Swapping side chains on a minibinder for a copper amine oxidase-like domain

The target is a copper amine oxidase-like domain-containing protein from Bacillaceae.

Target sequence: MNQGYDTGVLLEEIYVFEIGDNRFGEVIVDNPLAVVLKNAKTSLTPTEVKLSIGDKHYIVDLRTLGIKPENVFKDIFFGGIIEYEVENNNLIARLAAQVSPSYSIGEVIIIYEYRDRMYQAKFVDFHPYK

Starting binder: MSISVRPEDEWLEVSVSPNGTLSVLEDSSGKPKFVLTIRRRDDDDDDDDDRRFRSRTVRVVFYRYDPKTGEAREIVEYFLEIVDDD

The predicted pose of the binder on its target:
């Protein structure tokens, strides 16, 4: 029996806290999906994916990747794998750029900065796989 | 799982599920931020093995360390509800 279940979904929830004079407060982190949608221009067809962030452009011919055209999403999906890390005193979000249920072309990286009492995107980049 | 962090005469002890991670971000003012990430492992593959990750209230306790006595003082208890999507 094919259950149809796919293990390609990994979502982390993030909570940021600060403590002052015996006060405890949660610090807002800009939604990483909203950050991606604001900073990236994307298009996806069964044969080609395009992604642009700032002045960087990424174009891949999907026919070279062995992906069945009927499995290709309508647009790049960033909501399936979202991870956070703290590295070198930076808060970082990583979002997989999925073109099909089983294939991602890379990840969008968000480096946050603390500004206006919240974490906002400082830098958004795309790291292709391979 | 318990994670202890001690930024300048303070420390944090957190009891979380095995998929929780605590990190510290420090700014130049010396007011640290505590970053808790909690992995939701319910990917709908087979949802019965690790139900503790799916139900859940996570207790986060912030302890402040008294530098004069060495005693930890509980400052704040915070309960996070991890909501399953349905």
């Amino acid at each position: 029996m094919n259950q149809g279940y796919d293990t390609g979904v990994l979502l982390e929830e993030i909570y940021v806290f600060e403590i002052g004079d015996n006060r405890f407060g949660e610090v807002i982190v800009d939604n990483p999906l909203a950050v991606v949608l604001k900073n990236a221009k994307t298009s996806l067809t069964p044969t080609e994916v395009k992604l642009s962030i700032g002045d960087k452009h990424y174009i891949v011919d999907l026919r070279t990747l062995g992906i069945k055209p009927e499995n290709v999403f309508k647009d790049i999906f960033f909501g399936g794998i979202i991870e956070y890390e703290v590295e070198n005193n930076n808060l970082i979000a990583r979002l997989a750029a999925q073109v099909s249920p089983s294939y991602s072309i890379g990840e969008v990286i968000i480096i946050y900065e603390y500004r206006d009492r919240m974490y906002q995107a400082k830098f958004v980049d795309f790291h292709p796989y391979k | 799982m318990s994670i202890s962090v001690r930024p300048e005469d303070e420390w944090l002890e957190v009891s979380v599920s095995p998929n929780g991670t605590l990190s510290v971000l420090e700014d130049s003012s010396g007011k640290p931020k505590f970053v808790l990430t909690i992995r939701r492992r319910d990917d709908d593959d087979d949802d019965d093995d690790d139900r503790r990750f799916r139900s859940r209230t996570v207790r986060v306790v912030f302890y402040r360390y008294d530098p004069k006595t060495g005693e930890a003082r509980e400052i704040v208890e915070y309960f996070l509800e991890i909501v399953d999507d349905d």

Every structure and binding effect here is computed by a model, not measured.

Would the binder bind better or worse after K33A and V35G? Result: Far worse, by prediction. Both sit on the binder's fourth strand, where K33 pairs with target E18 and touches V27, Y114 and Y119, while V35 rests against target I14, V16 and V86. With both shortened, no reliable pose emerges. Lost packing is a likely cause, and glycine may also loosen the strand.

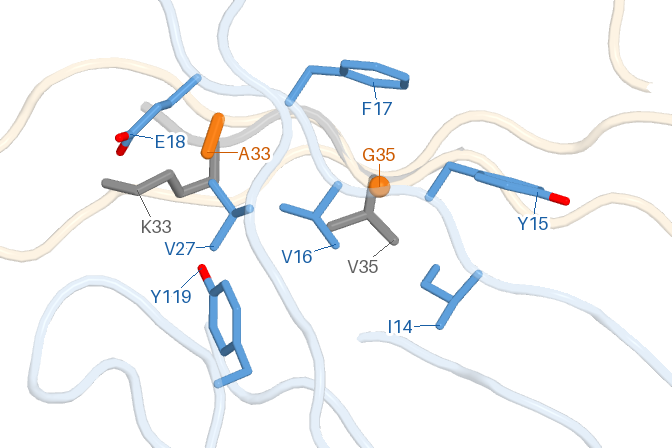
K33A and V35G near target I14, V16, E18 and Y119, with old side chains gray, new ones orange and target residues blue. In every panel, a dashed line is a polar contact in that particular model; the discussion ignores those that don't recur across predictions.

Would you expect R64Q, V76T and L80I to help the binder engage the target? Result: No, predicted engagement seems unaffected. Position 64 has no lasting contact either way. On the sixth strand, threonine meets target F24 just as the similarly shaped valine does, and I80 keeps target Y15 while losing F17. The starting design remains the parent.

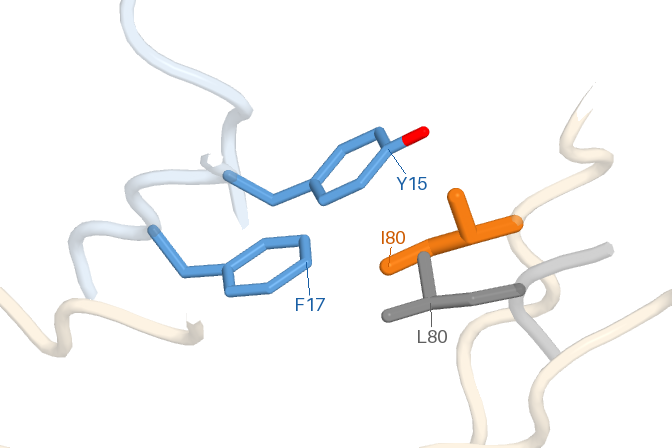
L80I beside target Y15 and F17.

Do E26Y and V76D compromise recognition of the target? Result: No, predicted recognition improves, and this variant becomes the parent. Binder position 26 hydrogen-bonds to target N89 through its backbone, with either side chain. At 76, aspartate replaces valine's contact with target F24 by a hydrogen bond to that residue's backbone. This plausibly anchors the sixth strand, though either swap could be responsible.

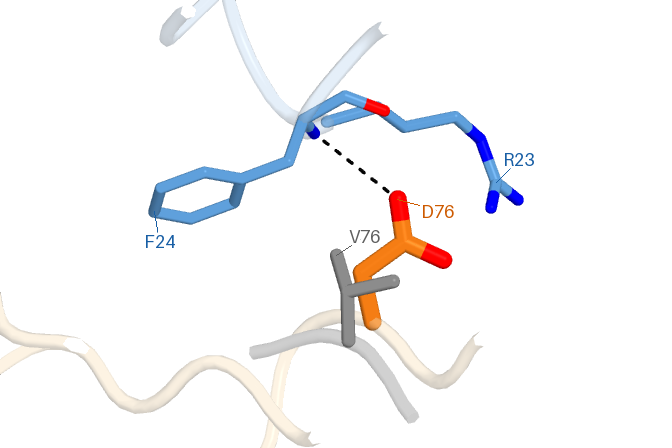
V76D beside target R23 and F24.

What is your call on L25M, I75N and L80I: keep, cut or indifferent? Result: Indifferent; predicted binding is flat, so the parent stays. On the third strand, methionine retains leucine's contacts with target V86, N89 and Y119, trading N90 for L91. N75 lets go of target F24, while I80 touches F17 as well as Y15. The gains and losses may be minor or may cancel.

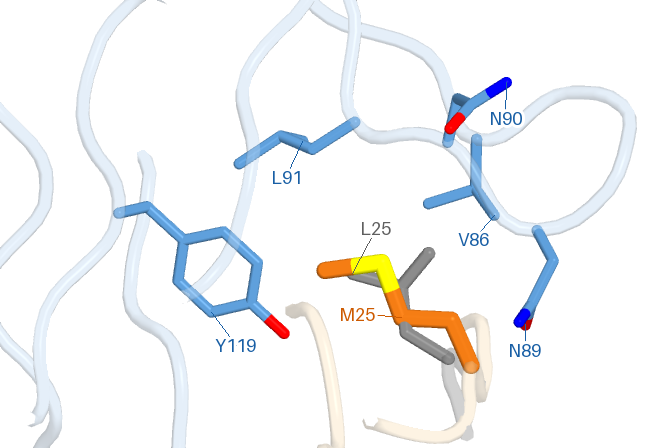
L25M among target V86, N89, N90, L91 and Y119.

Are P32A, L36F and I38V harmful or helpful? Result: Neither, the model suggests, and none is adopted. Position 32 only grazes the target. F36 and V38 preserve the backbone hydrogen bonds to target Y15 and E13, although the shorter valine no longer reaches Y15. Main-chain pairing between strands can survive such changes, which may explain the tolerance.

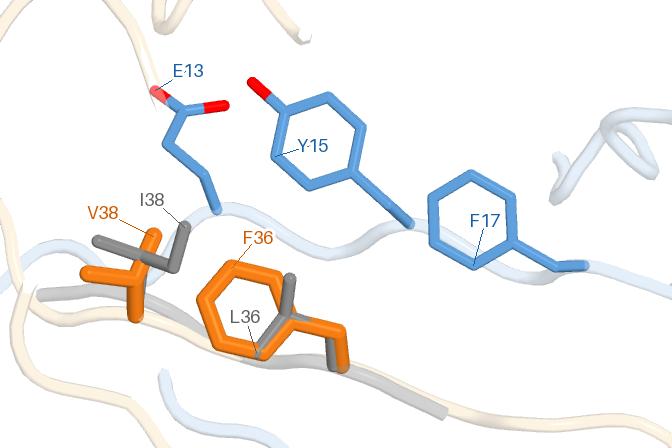
I38V and L36F near target E13, Y15 and F17.

Would binding be better or worse after L25N, K33Q and V60N? Result: Worse, according to the prediction. N25 and Q33 both hydrogen-bond to target Y119, but N25 gives up target V86 and Q33 loses the salt bridge to E18. On the fifth strand, N60 leaves target F17. The pose moves, and binder F62 parts from target F17 and F24. New polar bonds seem a poor exchange for hydrophobic contact here.

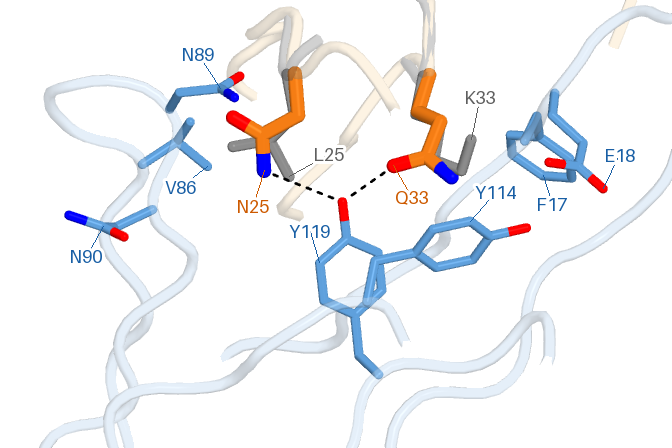
K33Q and L25N near target E18, V86, N89, Y114 and Y119.

Should L25M with I82V help the binder engage the target? Result: No, modelled engagement is about the same, and the parent stands. M25 covers all of leucine's target partners and adds L91, while the smaller V82 only brushes target E13 and Y15. Methionine again looks acceptable at 25, probably because it too is hydrophobic and unbranched near the backbone.

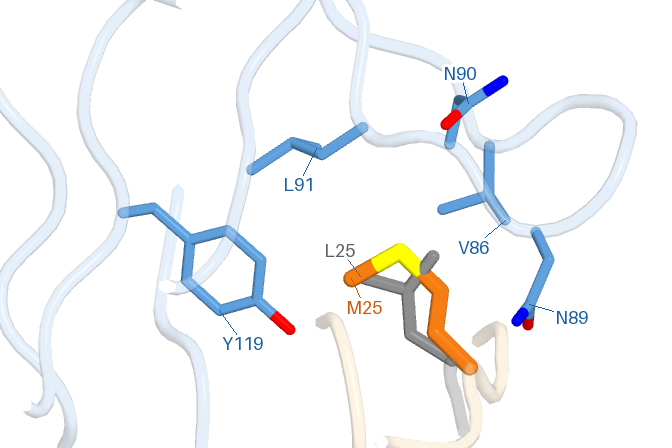
L25M against target V86, N89, N90, L91 and Y119.

Do I38V, Y78T and L80K compromise recognition? Result: No, recognition is predicted to improve, and all three enter the parent. V38 keeps its backbone bond to target E13 but loses Y15. T78 still contacts target F17 and F24, without tyrosine's hydrogen bond to the F24 backbone. K80 lies along target Y15 and F17 and forms a salt bridge with target E26. Lysine suits such a site, offering a hydrocarbon stem to the rings and a charged tip to the acid, though its contribution is not isolated.

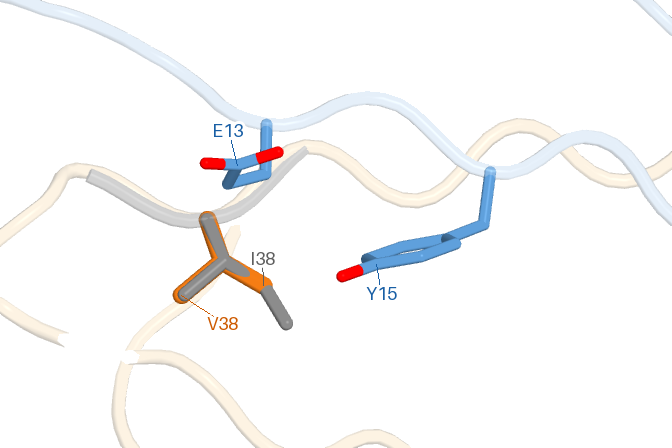
I38V beside target E13 and Y15.

Keep, cut or indifferent on F34W, L36E and R39Y? Result: Cut; predicted binding worsens sharply. In the parent, these fourth-strand side chains meet target I19, target Y15 and F17, and target L10, respectively, and R39 also pairs with target E12 and E83. The variant has no dependable pose. Added bulk at 34, an acid against aromatic rings and the lost salt bridges are all plausible causes.

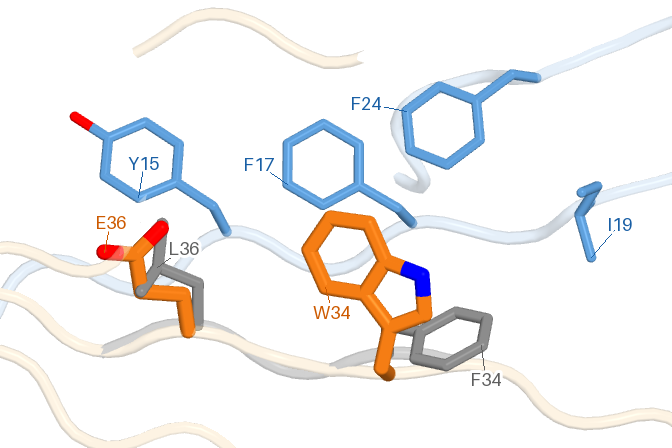
F34W and L36E near target Y15, F17, I19 and F24.

Is the combination of L25Q, R64Y and E77R harmful or helpful? Result: Harmful, the prediction says. Q25 stays against target V86 and adds hydrogen bonds to Y119 and the N89 backbone, while R77 gains a salt bridge with target E26. However, Y64 loses arginine's bond to the target D21 backbone, and as the binder shifts, its R40 leaves target E13 and its V60 leaves F17. Extra polar contacts apparently fail to repay that disturbance.

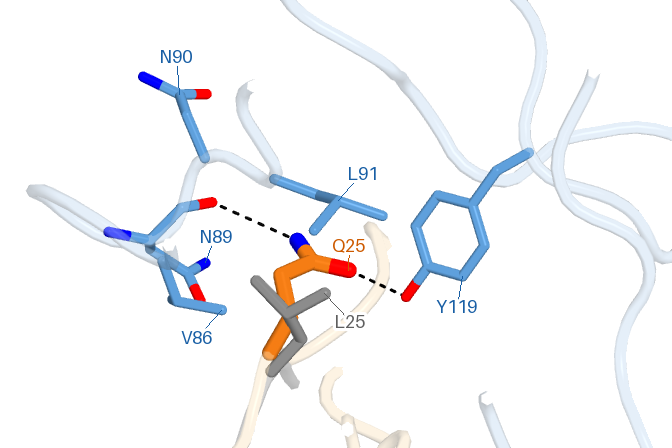
L25Q among target V86, N89, N90, L91 and Y119.

Would the binder fare better or worse with L25R and E77D? Result: Predicted binding is much worse. No trustworthy pose remains to inspect. The parent's E77 hardly reaches target F24, whereas its L25 nestles among target V86, N89, N90 and Y119. Suspicion therefore falls on putting a long, charged side chain into leucine's partly hydrophobic site.

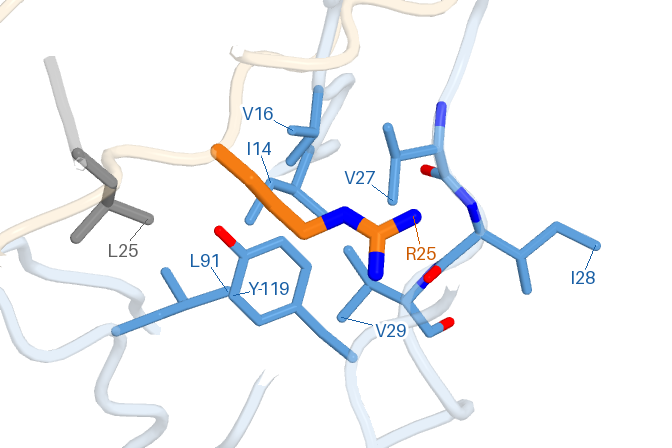
L25R, with the variant laid onto the parent's pose, near target I14, V16, V27, L91 and Y119.

Would you expect L25I and F34Y to help engagement? Result: No, they are predicted to hinder it. Isoleucine keeps target V86 and N89 and reaches L91, but loses N90 and Y119. Y34 retains its backbone bond to target F17 and its contact with I19, and now touches F17 too, while binder L12 loses target I19. Shape may matter at 25 as well as hydrophobicity, although tyrosine could share the blame.

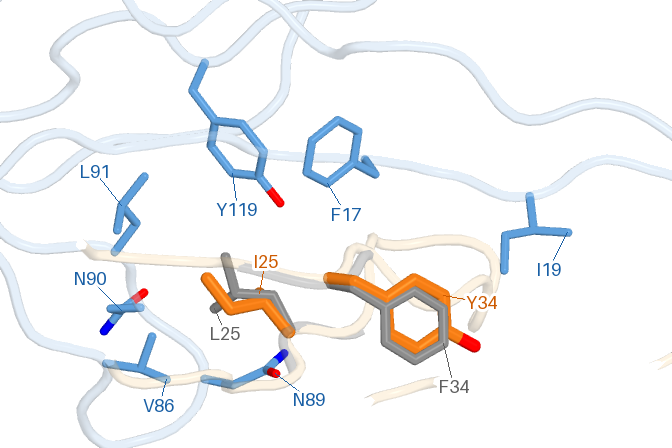
L25I and F34Y near target F17, I19, V86, N89 and Y119.

Do T37I and I75L compromise recognition? Result: Yes, predicted recognition is badly compromised. The parent's T37 faces target I14 and Y84. I37 instead touches target F17 and bonds through its backbone to Y15, previously the partner of binder L36. Binder K33 now pairs with the target I19 backbone, so the strand appears to have slipped out of register. Position 75 loses only a glancing contact with target N22, making T37I the likelier cause.

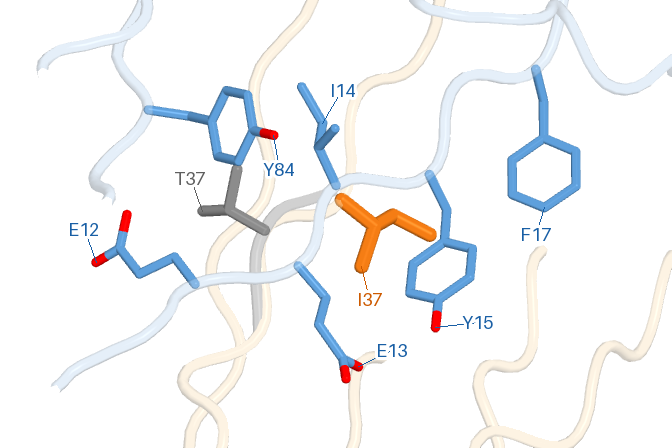
T37I near target I14, Y15, F17 and Y84.

What is the call on Y26P, V38I and D76V? Result: Cut; modelled binding falls steeply, and no convincing pose is found. Proline lacks a backbone NH and may disrupt the bond from binder position 26 to target N89. Valine cannot make aspartate's side-chain bond to the target F24 backbone. V38I restores a residue that earlier parents tolerated beside target E13 and Y15, so it is the weakest suspect.

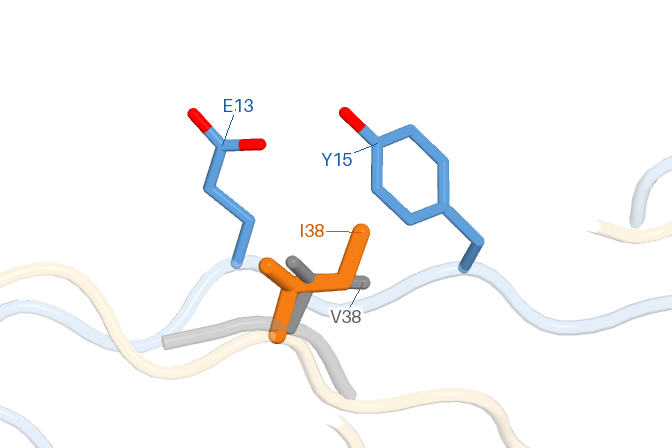
V38I next to target E13 and Y15.

Are D42R, S55I and F62L harmful or helpful? Result: Helpful, by prediction, and this becomes the parent. Loop position 42 merely skims the target before and after, and 55 makes no sustained contact. L62 keeps target I19 and F24 while giving up F17, and binder V14 and V60 now reach F24 too. The smaller side chain may let its neighbors close around that ring, though the three swaps share the credit.

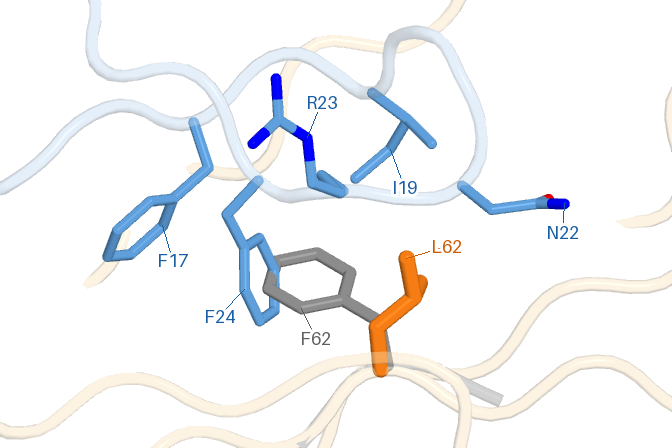
F62L near target F17, I19 and F24.

Would binding be better or worse after L25I, I75L and D76A? Result: Far worse, the model predicts. I25 again loses target N90 and Y119 while picking up L91, and L75 touches target N22 as isoleucine does. A76 still meets target F24 but forfeits the bond to its backbone and the contact with R23. Weakening two separate anchors could explain the size of the drop.

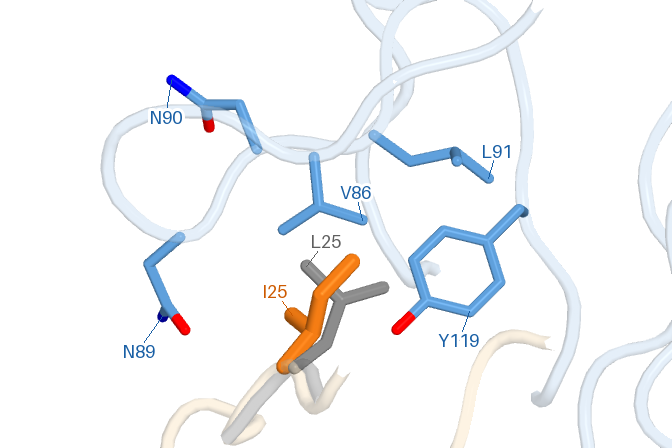
L25I among target V86, N89, N90, L91 and Y119.

Should K33I and R41N help the binder engage the target? Result: No, predicted engagement is essentially unchanged, so neither is carried forward. In this parent K33 has no salt bridge to target E18 and simply leans on Y114 and Y119, as isoleucine also does. That suggests its hydrocarbon portion matters more than its charge. Loop position 41 makes no stable contact with either residue in place.

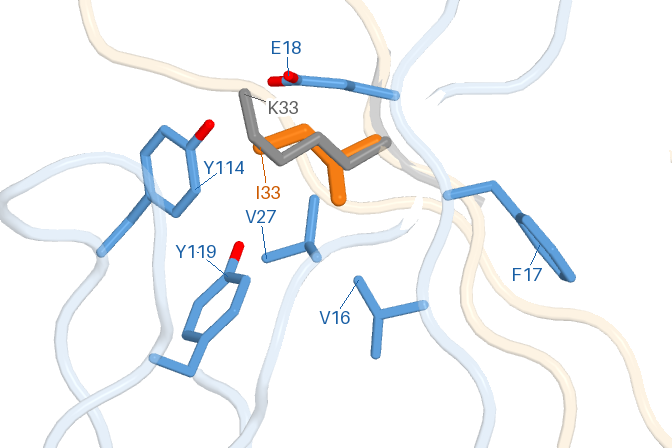
K33I near target E18, Y114 and Y119.

Do L36F, V60I and D76F compromise recognition? Result: Yes, severely, in the prediction. F36 keeps target Y15 but loses F17, and I60 exchanges target F24 for Y15. F76 contacts target F17 and F24 but loses R23 and the bond to the F24 backbone. Nearby, binder V14 leaves target F24, and binder R64 and I75 leave N22. Since L36F appeared earlier without a net penalty, crowding around F24 and the loss of aspartate are the likelier explanations.

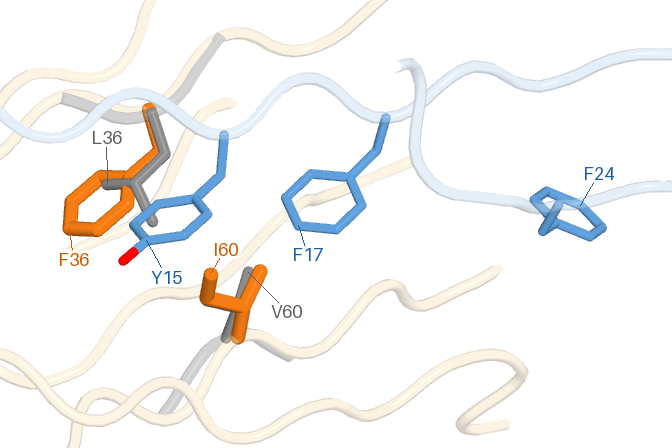
L36F and V60I near target Y15, F17 and F24.

The best design overall carries E26Y, I38V, D42R, S55I, F62L, V76D, Y78T and L80K. It is predicted to bind far better than the starting design, with a confidently modelled interface.

Final binder: MSISVRPEDEWLEVSVSPNGTLSVLYDSSGKPKFVLTVRRRRDDDDDDDDRRFRIRTVRVVLYRYDPKTGEAREIDETFKEIVDDD

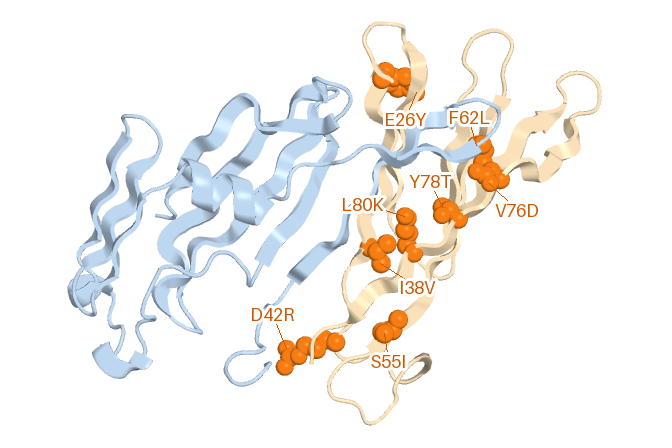
The final complex, with the target pale blue, the binder pale orange and side chains that differ from the start as orange spheres.

So what does this target want? The predictions favor a binder strand held in register, with the backbones of F34, L36, V38 and R40 bonded to target F17, Y15, E13 and L11. Between those positions, they favor keeping V35 against target I14, V16 and V86, and T37 against target I14 and Y84. Binder position 25 does best with leucine or methionine reaching both target V86 and Y119, and position 33 with lysine or isoleucine against target Y114 and Y119.

Around target F17, I19 and F24, the predictions favor modest side chains such as the binder's V60, L62 and T78. These are flanked by D76, bonding to the target F24 backbone, and K80, spanning target Y15 and F17 and pairing with target E26.

They disfavor polar, charged or beta-branched residues at binder position 25, and replacing D76 with a nonpolar residue. Proline at 26, glycine at 35, an acid at 36 and isoleucine at 37 also look risky. Every swap was tested alongside others, so these preferences are inferences, strongest where a pattern recurs, as at 25 and 76.